The target is a response regulator receiver protein from Desulfonatronospira, or possibly one domain of it.

Target sequence: MTTSQVLFISTEDHDEQVQNMLVDYGVQVTKISSMQELKEPETKGEYSIVFLDLDLPCVSNNSIYWLRKMTGQAWIIGLSSKRYHPELKESMRSDIFAVLGKPAHSRELQYCLHSLFDLQDG

Starting nanobody, numbered sequentially along the chain: QVQLQESGGGLVQAGGSLRLSCAASGSNSVPFNMGWYRQAPGKLRELVAAIDLLGNTNYADSVKGRFTISRDNAKNTVYLQMNSLKAEDTAVYYCNALAAVGSNRVEYWGQGTQVTVSS

Structure prediction before any mutation:
């Protein structure tokens, strides 16, 4: 079984709950504080899933498009203090798989992960 | 693979209401985003409303407060409740879905349903 590479982009400790839940899926998790860190050799590469804190100031439709390209077309799951993002409507349409609240509800996270991991098996 | 069937279009007087439905069927893929676009004569197709797998929504500025998108995941169906309709809302409304197929994002379109708002 191939270990999935998961990337977490956040400056906050509030994502610990999501990371703890990911342990149950046996994935490898890398955490960085900004998208710019993806230029560094130790973080550069392909990822299956990116958890992106949408409250970060650099987040925009353009930066999300860049993120998807730099990660090998990873599935992006947003983390947000709010559930409504009119400024990101293009990304919410095509680049973001789903948006979770902060803290993430465990059943919503499980639903997202089951949907994505089933696609990888198929 | 995914087939989208719209219903609910028609003729309505300004100030009236209309409810569009779009059912997705016929696939082993999972639509993670569904929504509505519209195209009026002489204009570019524009996003009206979209909703993700968890119910997060986005709206065009021109319909915010008047239109509501909702989703029934058990039926794989998306709805657009259109209230306070204006002549400017006259267009063909297209259902749209994005599905994850392996690592690819695949886009599907319905045939469209005409909405006509008379003054």
């Amino acid at each position: 079984m191939t270990t999935s590479q998961v990337l977490f982009i956040s400056t906050e400790d509030h994502d610990e709950q999501v990371q703890n839940m990911l342990v149950d899926y046996g994935v490898q998790v890398t955490k960085i504080s900004s998208m710019q860190e993806l230029k560094e050799p130790e973080t550069k590469g392909e990822y299956s899933i990116v958890f992106l804190d949408l409250d970060l100031p650099c987040v925009s439709n353009n930066s999300i498009y860049w993120l998807r390209k730099m990660t090998g077309q990873a599935w992006i799951i947003g983390l947000s203090s709010k559930r409504y993002h009119p400024e990101l409507k293009e990304s919410m349409r095509s680049d973001i798989f789903a948006v979770l609240g902060k803290p993430a509800h465990s059943r919503e996270l499980q639903y997202c992960l089951h949907s994505l991991f089933d696609l990888q098996d198929g | 693979q995914v087939q989208l069937q719209e219903s609910g279009g028609g003729l309505v007087q300004a100030g009236g209401s209309l409810r569009l439905s779009c059912a997705a069927s016929g696939s082993n893929s999972v639509p993670f985003n569904m929504g509505w676009y519209r195209q009026a004569p002489g204009k570019l197709r524009e996003l009206v409303a979209a909703i993700d797998l968890l119910g997060n929504t986005n709206y065009a500025d021109s319909v915010k407060g008047r239109f509501t998108i909702s989703r029934d995941n058990a039926k794989n169906t998306v709805y657009l409740q259109m209230n306070s309709l204006k002549a400017e809302d006259t267009a063909v409304y297209y259902c749209n879905a994005l599905a994850a197929v392996g690592s690819n994002r695949v886009e599907y379109w319905g045939q469209g349903t005409q909405v006509t708002v008379s003054s």

All structures here, and all effects of sequence changes, are inferred by computer prediction rather than measured.

Phe32Tyr + Met34Trp + Leu54Asn comes out far behind the starting nanobody in the prediction. In the parent sequence, CDR1 Phe32 rests on target Trp75 and Phe97, Met34 grazes target Arg93, and CDR2 Leu54 lies against target Ala98, Leu100, Glu108 and Cys112. Polar asparagine may suit that largely nonpolar patch poorly, but the design has no reliable pose to show which mutation matters.

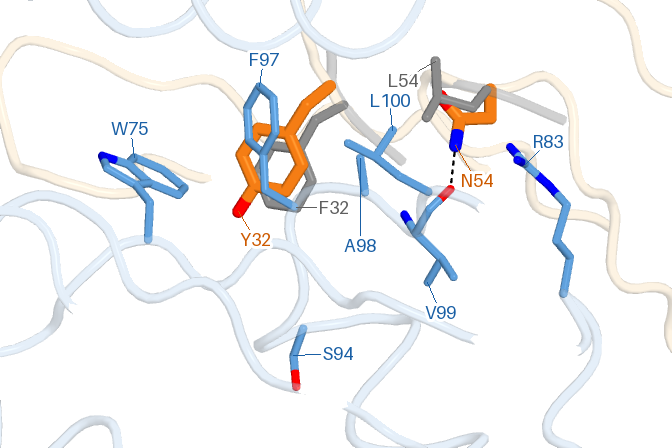
Leu54Asn and Phe32Tyr near target Trp75, Phe97, Ala98 and Leu100, with old side chains gray, new ones orange and target residues blue. Here and below, any dashes link polar atoms that lie close in one sampled model; the text follows the consensus of the predictions, so the two can differ.

Tyr59Thr + Leu98Ile + Ala100Asn is disfavored by the calculation. The parent's CDR2 Tyr59 only brushes target Lys89, while in CDR3, Leu98 meets target Arg93 and Ser94, and Ala100 meets target Trp75 and Leu119. A larger, polar residue could fit badly between those last two hydrophobic side chains, though the new pose is too uncertain to tell.

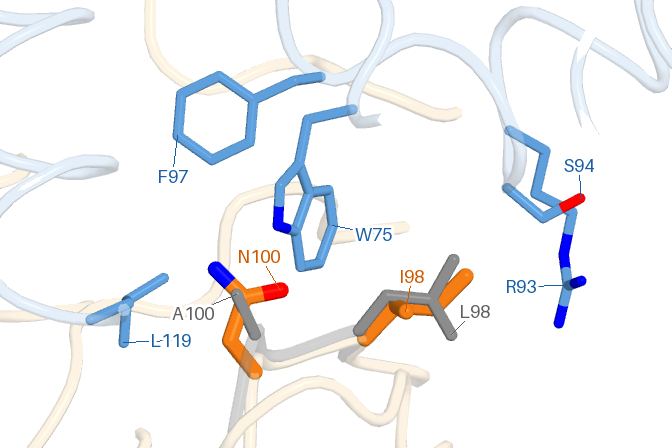
Ala100Asn and Leu98Ile beside target Trp75, Arg93, Ser94 and Leu119.

Asn58Glu + Leu98Tyr is predicted to be strongly deleterious. CDR2 Asn58 originally sits against target Lys89, and Leu98 against target Arg93 and Ser94. Glutamate might be expected to pair with the lysine, but no dependable complex emerges, and the old contacts do not explain the loss.

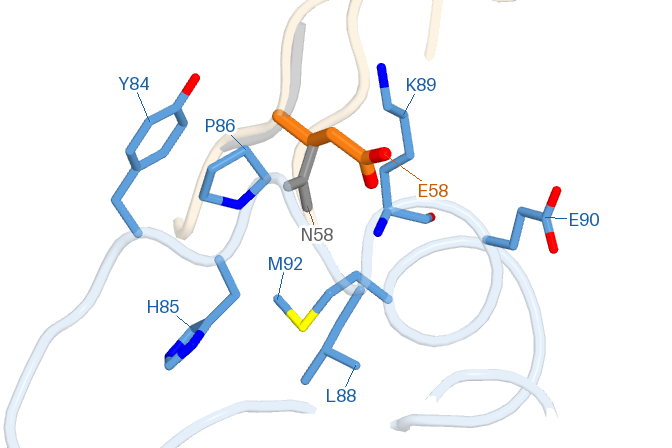
Asn58Glu laid onto the parent's pose, near target Lys89 and Glu90.

Asn33Ser + Asn96Lys falls well behind in the prediction. The parent's CDR1 Asn33 and CDR3 Asn96 both hydrogen bond to target Arg93, and Asn33 also bonds to the backbone of target Met92. The design cannot be placed with confidence. A lysine beside the arginine would plausibly repel it, and the shorter serine may cover it less well.

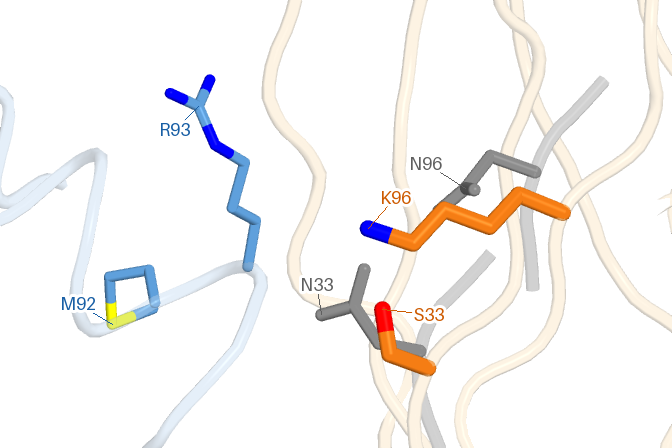
Asn33Ser and Asn96Lys with target Met92 and Arg93.

Leu98Tyr + Ser103Arg comes out far ahead in the prediction and becomes the parent sequence. Tyr98 keeps the leucine's contacts with target Arg93 and Ser94, offering them a broader, aromatic face. CDR3 Ser103 only skims target Trp75, whereas Arg103 also reaches lightly to target Tyr47, Ser48, Gly72 and Gln120. Elsewhere, binder Val30 gains contact with target Phe97, and Phe32 with target Ser94 and Ile96, while binder Asp52 loses its hydrogen bond to the target Val99 backbone. Better CDR1 packing may contribute, but neither mutation can be credited alone. The tyrosine is evidently acceptable here, which casts suspicion on Asn58Glu in the earlier pair.

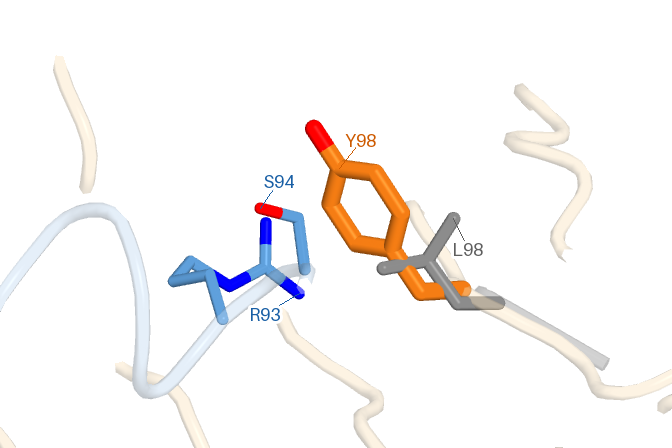
Leu98Tyr beside target Arg93 and Ser94.

Phe32Tyr + Arg105Tyr is predicted to be about neutral, so the parent sequence stays. Tyr32 retains target Trp75, Ser94 and Phe97, trading contact with Ile96 for a hydrogen bond to the Ser94 backbone. In CDR3, Tyr105 still lies on target Trp75 and Ser94. It gives up the arginine's salt bridge to target Asp95 and its bond to the Ser94 backbone, but also removes a positive charge from beside target Arg68. These gains and losses may cancel.

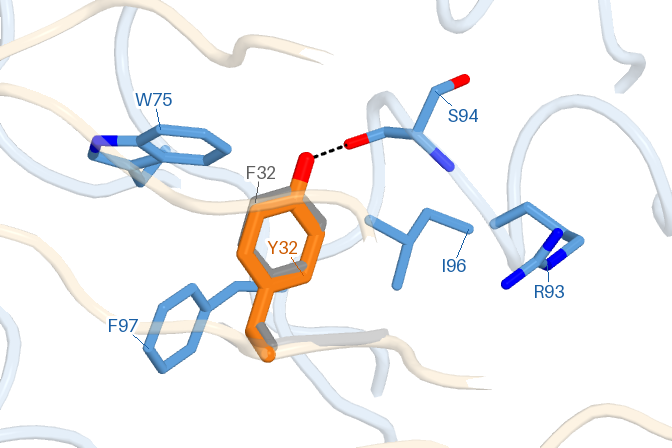
Phe32Tyr among target Trp75, Ser94, Ile96 and Phe97.

The calculation strongly disfavors Asn28Phe + Leu54Arg. CDR1 Asn28 has only a glancing contact with target Leu119 in the parent, while Leu54 fits against target Ala98, Glu108 and Cys112. No trustworthy pose results. As with asparagine earlier, losing the leucine's hydrophobic fit is a plausible cause, even with target Glu108 nearby as a possible partner for arginine.

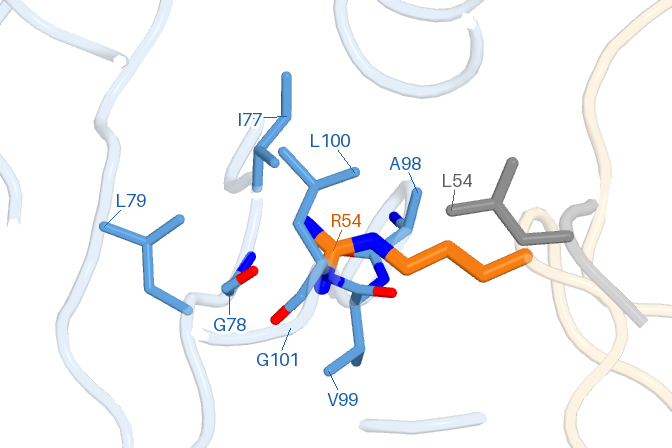
Leu54Arg laid onto the parent's pose, near target Ala98, Val99 and Leu100.

Val30Ala + Phe32Leu is predicted to be highly deleterious. The parent's Val30 covers target Phe97 and Leu119, and Phe32 spans target Trp75, Ser94, Ile96 and Phe97. Neither smaller replacement keeps a stable contact. The nanobody shifts, forming new hydrogen bonds to the target backbone, while binder Asn33 loses packing on target Arg93 and binder Tyr98 leaves target Ser94. The new bonds apparently cannot make up for the lost packing.

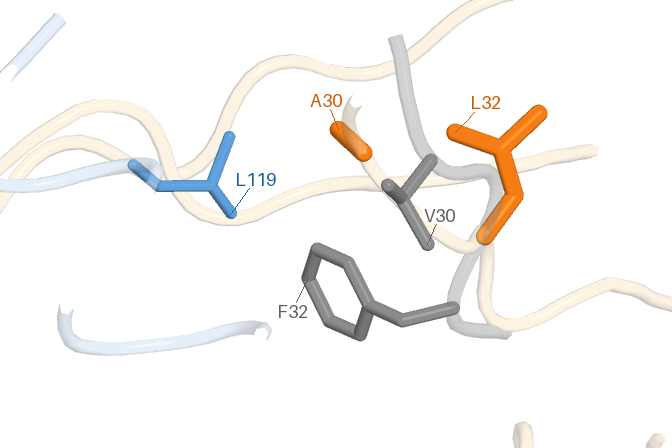
Phe32Leu and Val30Ala near target Leu119, with the parent laid onto the new pose.

With Val30Ile + Asn58Glu + Val101Ile, the design lands far behind in the prediction. In the parent, Val30 touches target Phe97 and Leu119, Asn58 now only grazes target Lys89, and CDR3 Val101 has no lasting target contact. Isoleucine could crowd the valine's site, but the pose is unresolved and the suspect Asn58Glu is present again.

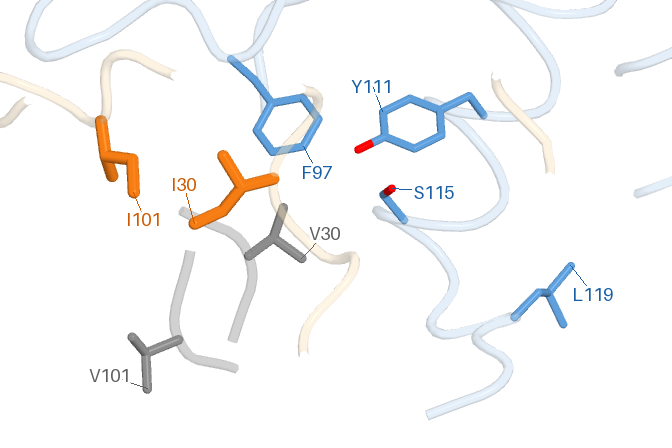
Val30Ile and Val101Ile, shown with target Phe97, Tyr111, Ser115 and Leu119.

Ala100Thr + Arg105Lys is heavily disfavored by the calculation and yields no credible pose. The parent's Ala100 sits against target Trp75, where a branched threonine may be too large, as asparagine may have been. Lysine keeps the charge of Arg105 near target Arg68 but lacks the flat guanidinium group, which may help the arginine engage target Trp75, Ser94 and Asp95.

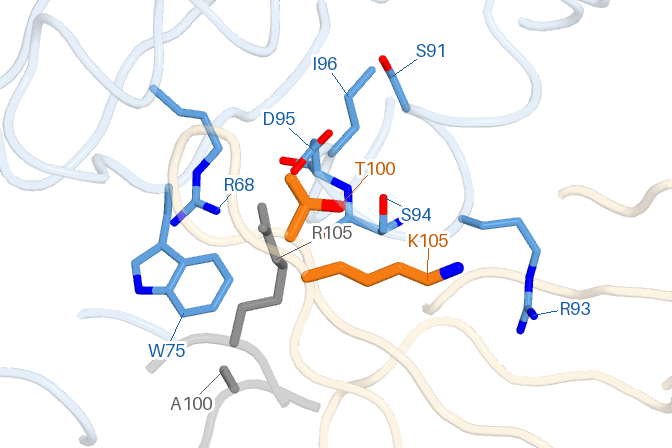
Arg105Lys and Ala100Thr laid onto the parent's pose, near target Arg68, Trp75, Ser94 and Asp95.

Phe32Gln + Asn33Tyr + Tyr98Glu comes out a long way behind in the prediction. It removes the binder's rings from target Trp75 and Phe97 and from target Arg93 and Ser94, and puts a bulky tyrosine where Asn33 bonds to target Arg93. Glutamate could in principle pair with that arginine, but no convincing arrangement is found, and the three effects cannot be separated.

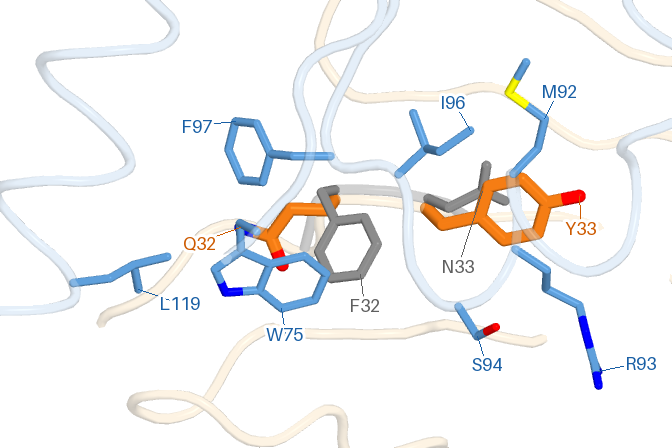
Phe32Gln and Asn33Tyr near target Trp75, Met92, Arg93 and Phe97.

Ser29Asn + Phe32Gly is also predicted to be strongly deleterious. CDR1 position 29 exchanges a faint contact with target Leu119 for faint ones with target Ser115 and Asp118. Gly32 keeps only a trace of contact with target Phe97, and binder Val30 loses its hold on target Phe97 and Leu119. The ring at position 32 thus seems to support its neighbor as well as cover the target.

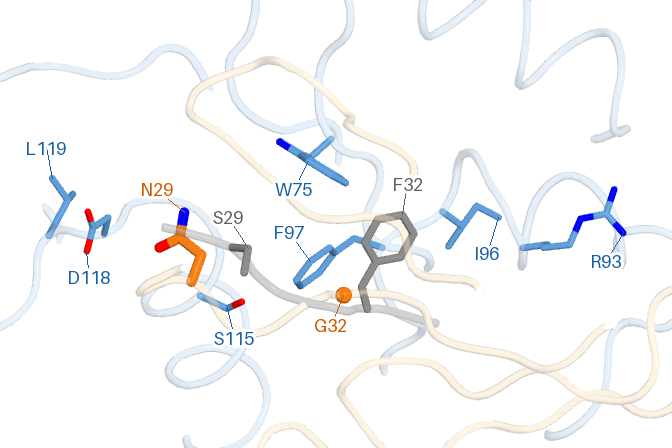
Phe32Gly and Ser29Asn with target Trp75, Phe97, Ser115, Asp118 and Leu119.

The prediction puts Asn28Ser + Leu53Phe far behind the parent sequence. Asn28 is marginal to the interface, near target Leu119, while CDR2 Leu53 nestles against target Phe97 and Tyr111. A rigid phenyl ring may not fit where leucine does, although there is no reliable pose to confirm this.

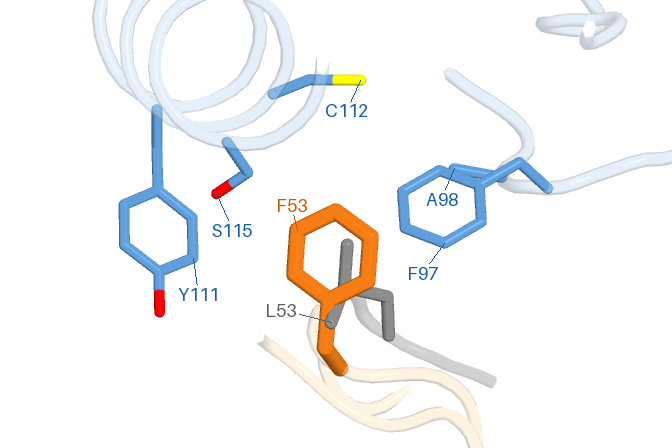
Leu53Phe beside target Phe97, Tyr111 and Ser115.

Asn28Ser + Val30Ile is sharply disfavored by the calculation, again without a settled pose. Both parent residues are near target Leu119, and Val30 also meets target Phe97. One extra carbon may be too much there. Alternatively, Asn28 may help shape CDR1 despite its slight contact; these pairings cannot distinguish the two.

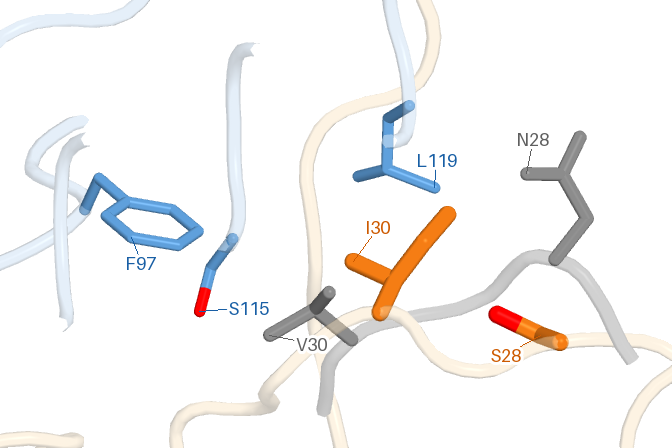
Val30Ile and Asn28Ser laid onto the parent's pose, near target Phe97, Ser115 and Leu119.

Ser29Gly + Tyr98Arg trails by a wide margin in the prediction. Gly29 brushes target Leu119 just as the serine does. Arg98 hydrogen bonds to target Ser94 and the Arg93 backbone, but brings its positive charge close to that of Arg93, and binder Phe32 loses contact with target Ile96. Repulsion and the missing ring probably outweigh the new bonds, though glycine may also loosen CDR1.

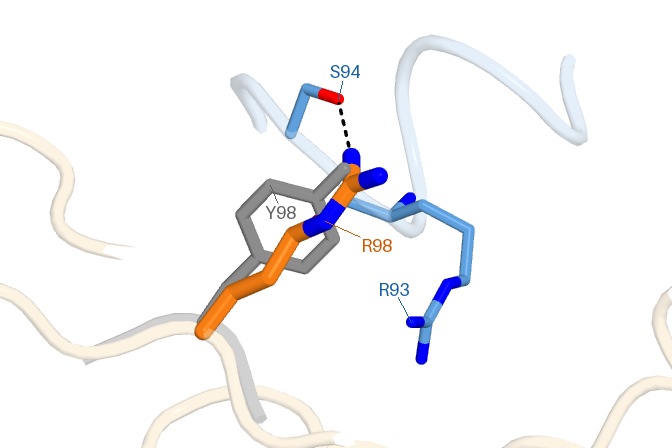
Tyr98Arg beside target Arg93 and Ser94.

Asn28Lys + Asn96Ile + Arg105Asn is predicted to be very deleterious, and its placement is uncertain. Isoleucine cannot make the side-chain hydrogen bond from binder Asn96 to target Arg93. The design also adds a charge near target Leu119 at position 28 and gives up the salt bridge from Arg105 to target Asp95. The share of each mutation is unknown.

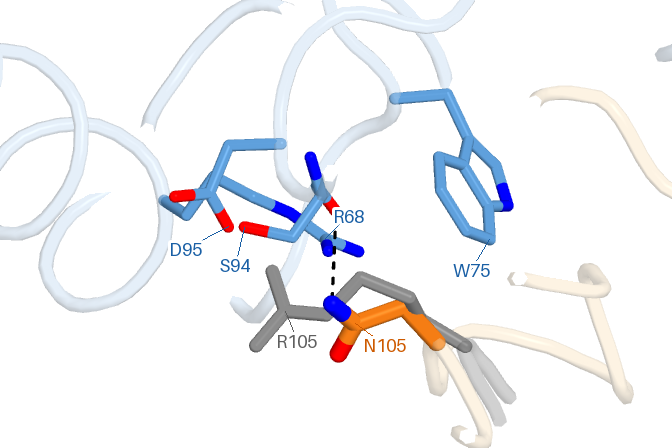
Arg105Asn with target Arg68, Trp75, Ser94 and Asp95.

Asn33His + Asn104Ser + Arg105Asn is favored by the calculation and replaces the parent sequence. His33 lies against target Arg93 without the asparagine's hydrogen bonds, and CDR3 Ser104, like Asn104, only skims target Trp75. Asn105 keeps the contact with target Trp75 and the bond to the Ser94 backbone. It hydrogen bonds to both target Arg68 and Asp95, where the arginine attracts one and presumably repels the other. Binder Ala100 also gains contact with target Phe97, and binder Gly102 and Arg103 form hydrogen bonds to target Trp75 and the Tyr47 backbone, respectively. Relief of repulsion is a plausible reason, though no mutation is isolated. The result suggests that the preceding design suffers mainly from Asn28Lys or Asn96Ile.

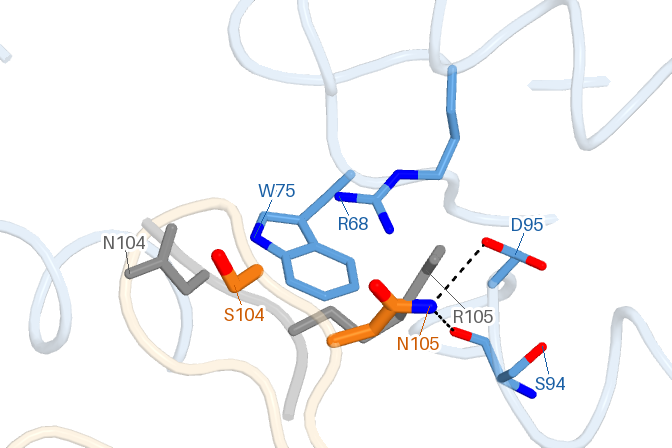
Arg105Asn and Asn104Ser near target Arg68, Trp75, Ser94 and Asp95.

This is the best design overall, far ahead of the start in the prediction and with a confidently modelled interface. It carries Asn33His + Leu98Tyr + Ser103Arg + Asn104Ser + Arg105Asn.

Final sequence: QVQLQESGGGLVQAGGSLRLSCAASGSNSVPFHMGWYRQAPGKLRELVAAIDLLGNTNYADSVKGRFTISRDNAKNTVYLQMNSLKAEDTAVYYCNAYAAVGRSNVEYWGQGTQVTVSS

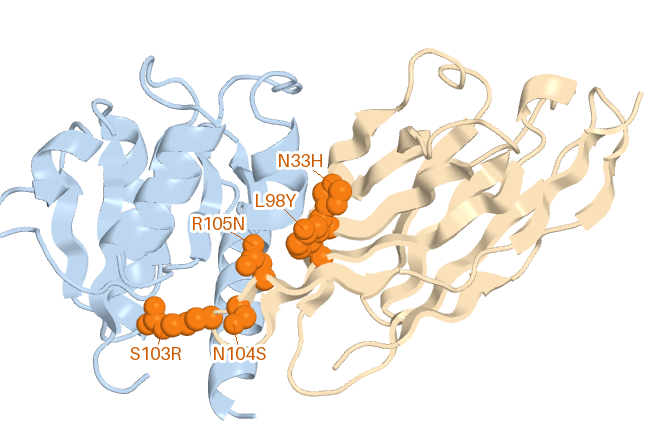
The final complex, with the target pale blue, the nanobody pale orange and side chains that differ from the start as orange spheres.

The predictions favor close-fitting hydrophobic cover for target Trp75, Phe97 and their neighbors: an aromatic ring at binder position 32 (phenylalanine, or apparently tyrosine), valine at 30, leucines at 53 and 54, and a small alanine at 100. Around target Arg93 they favor packing from binder Tyr98 and His33, hydrogen bonds from Asn96 and framework Tyr37, and a salt bridge from Glu107. Near target Arg68 and Asp95, the best design has a neutral hydrogen-bonding residue at binder position 105, while its Arg103 reaches the target backbone at Tyr47 and Gly72.

The calculation disfavors designs that put positive charge at binder position 96 or 98, remove the ring at 32, make 54 polar, resize 30, or enlarge 53 or 100. Designs that replace binder Asn28 or carry Asn58Glu also fall behind, for reasons the contacts leave unclear. Since every mutation is tested alongside others, each of these preferences remains an inference.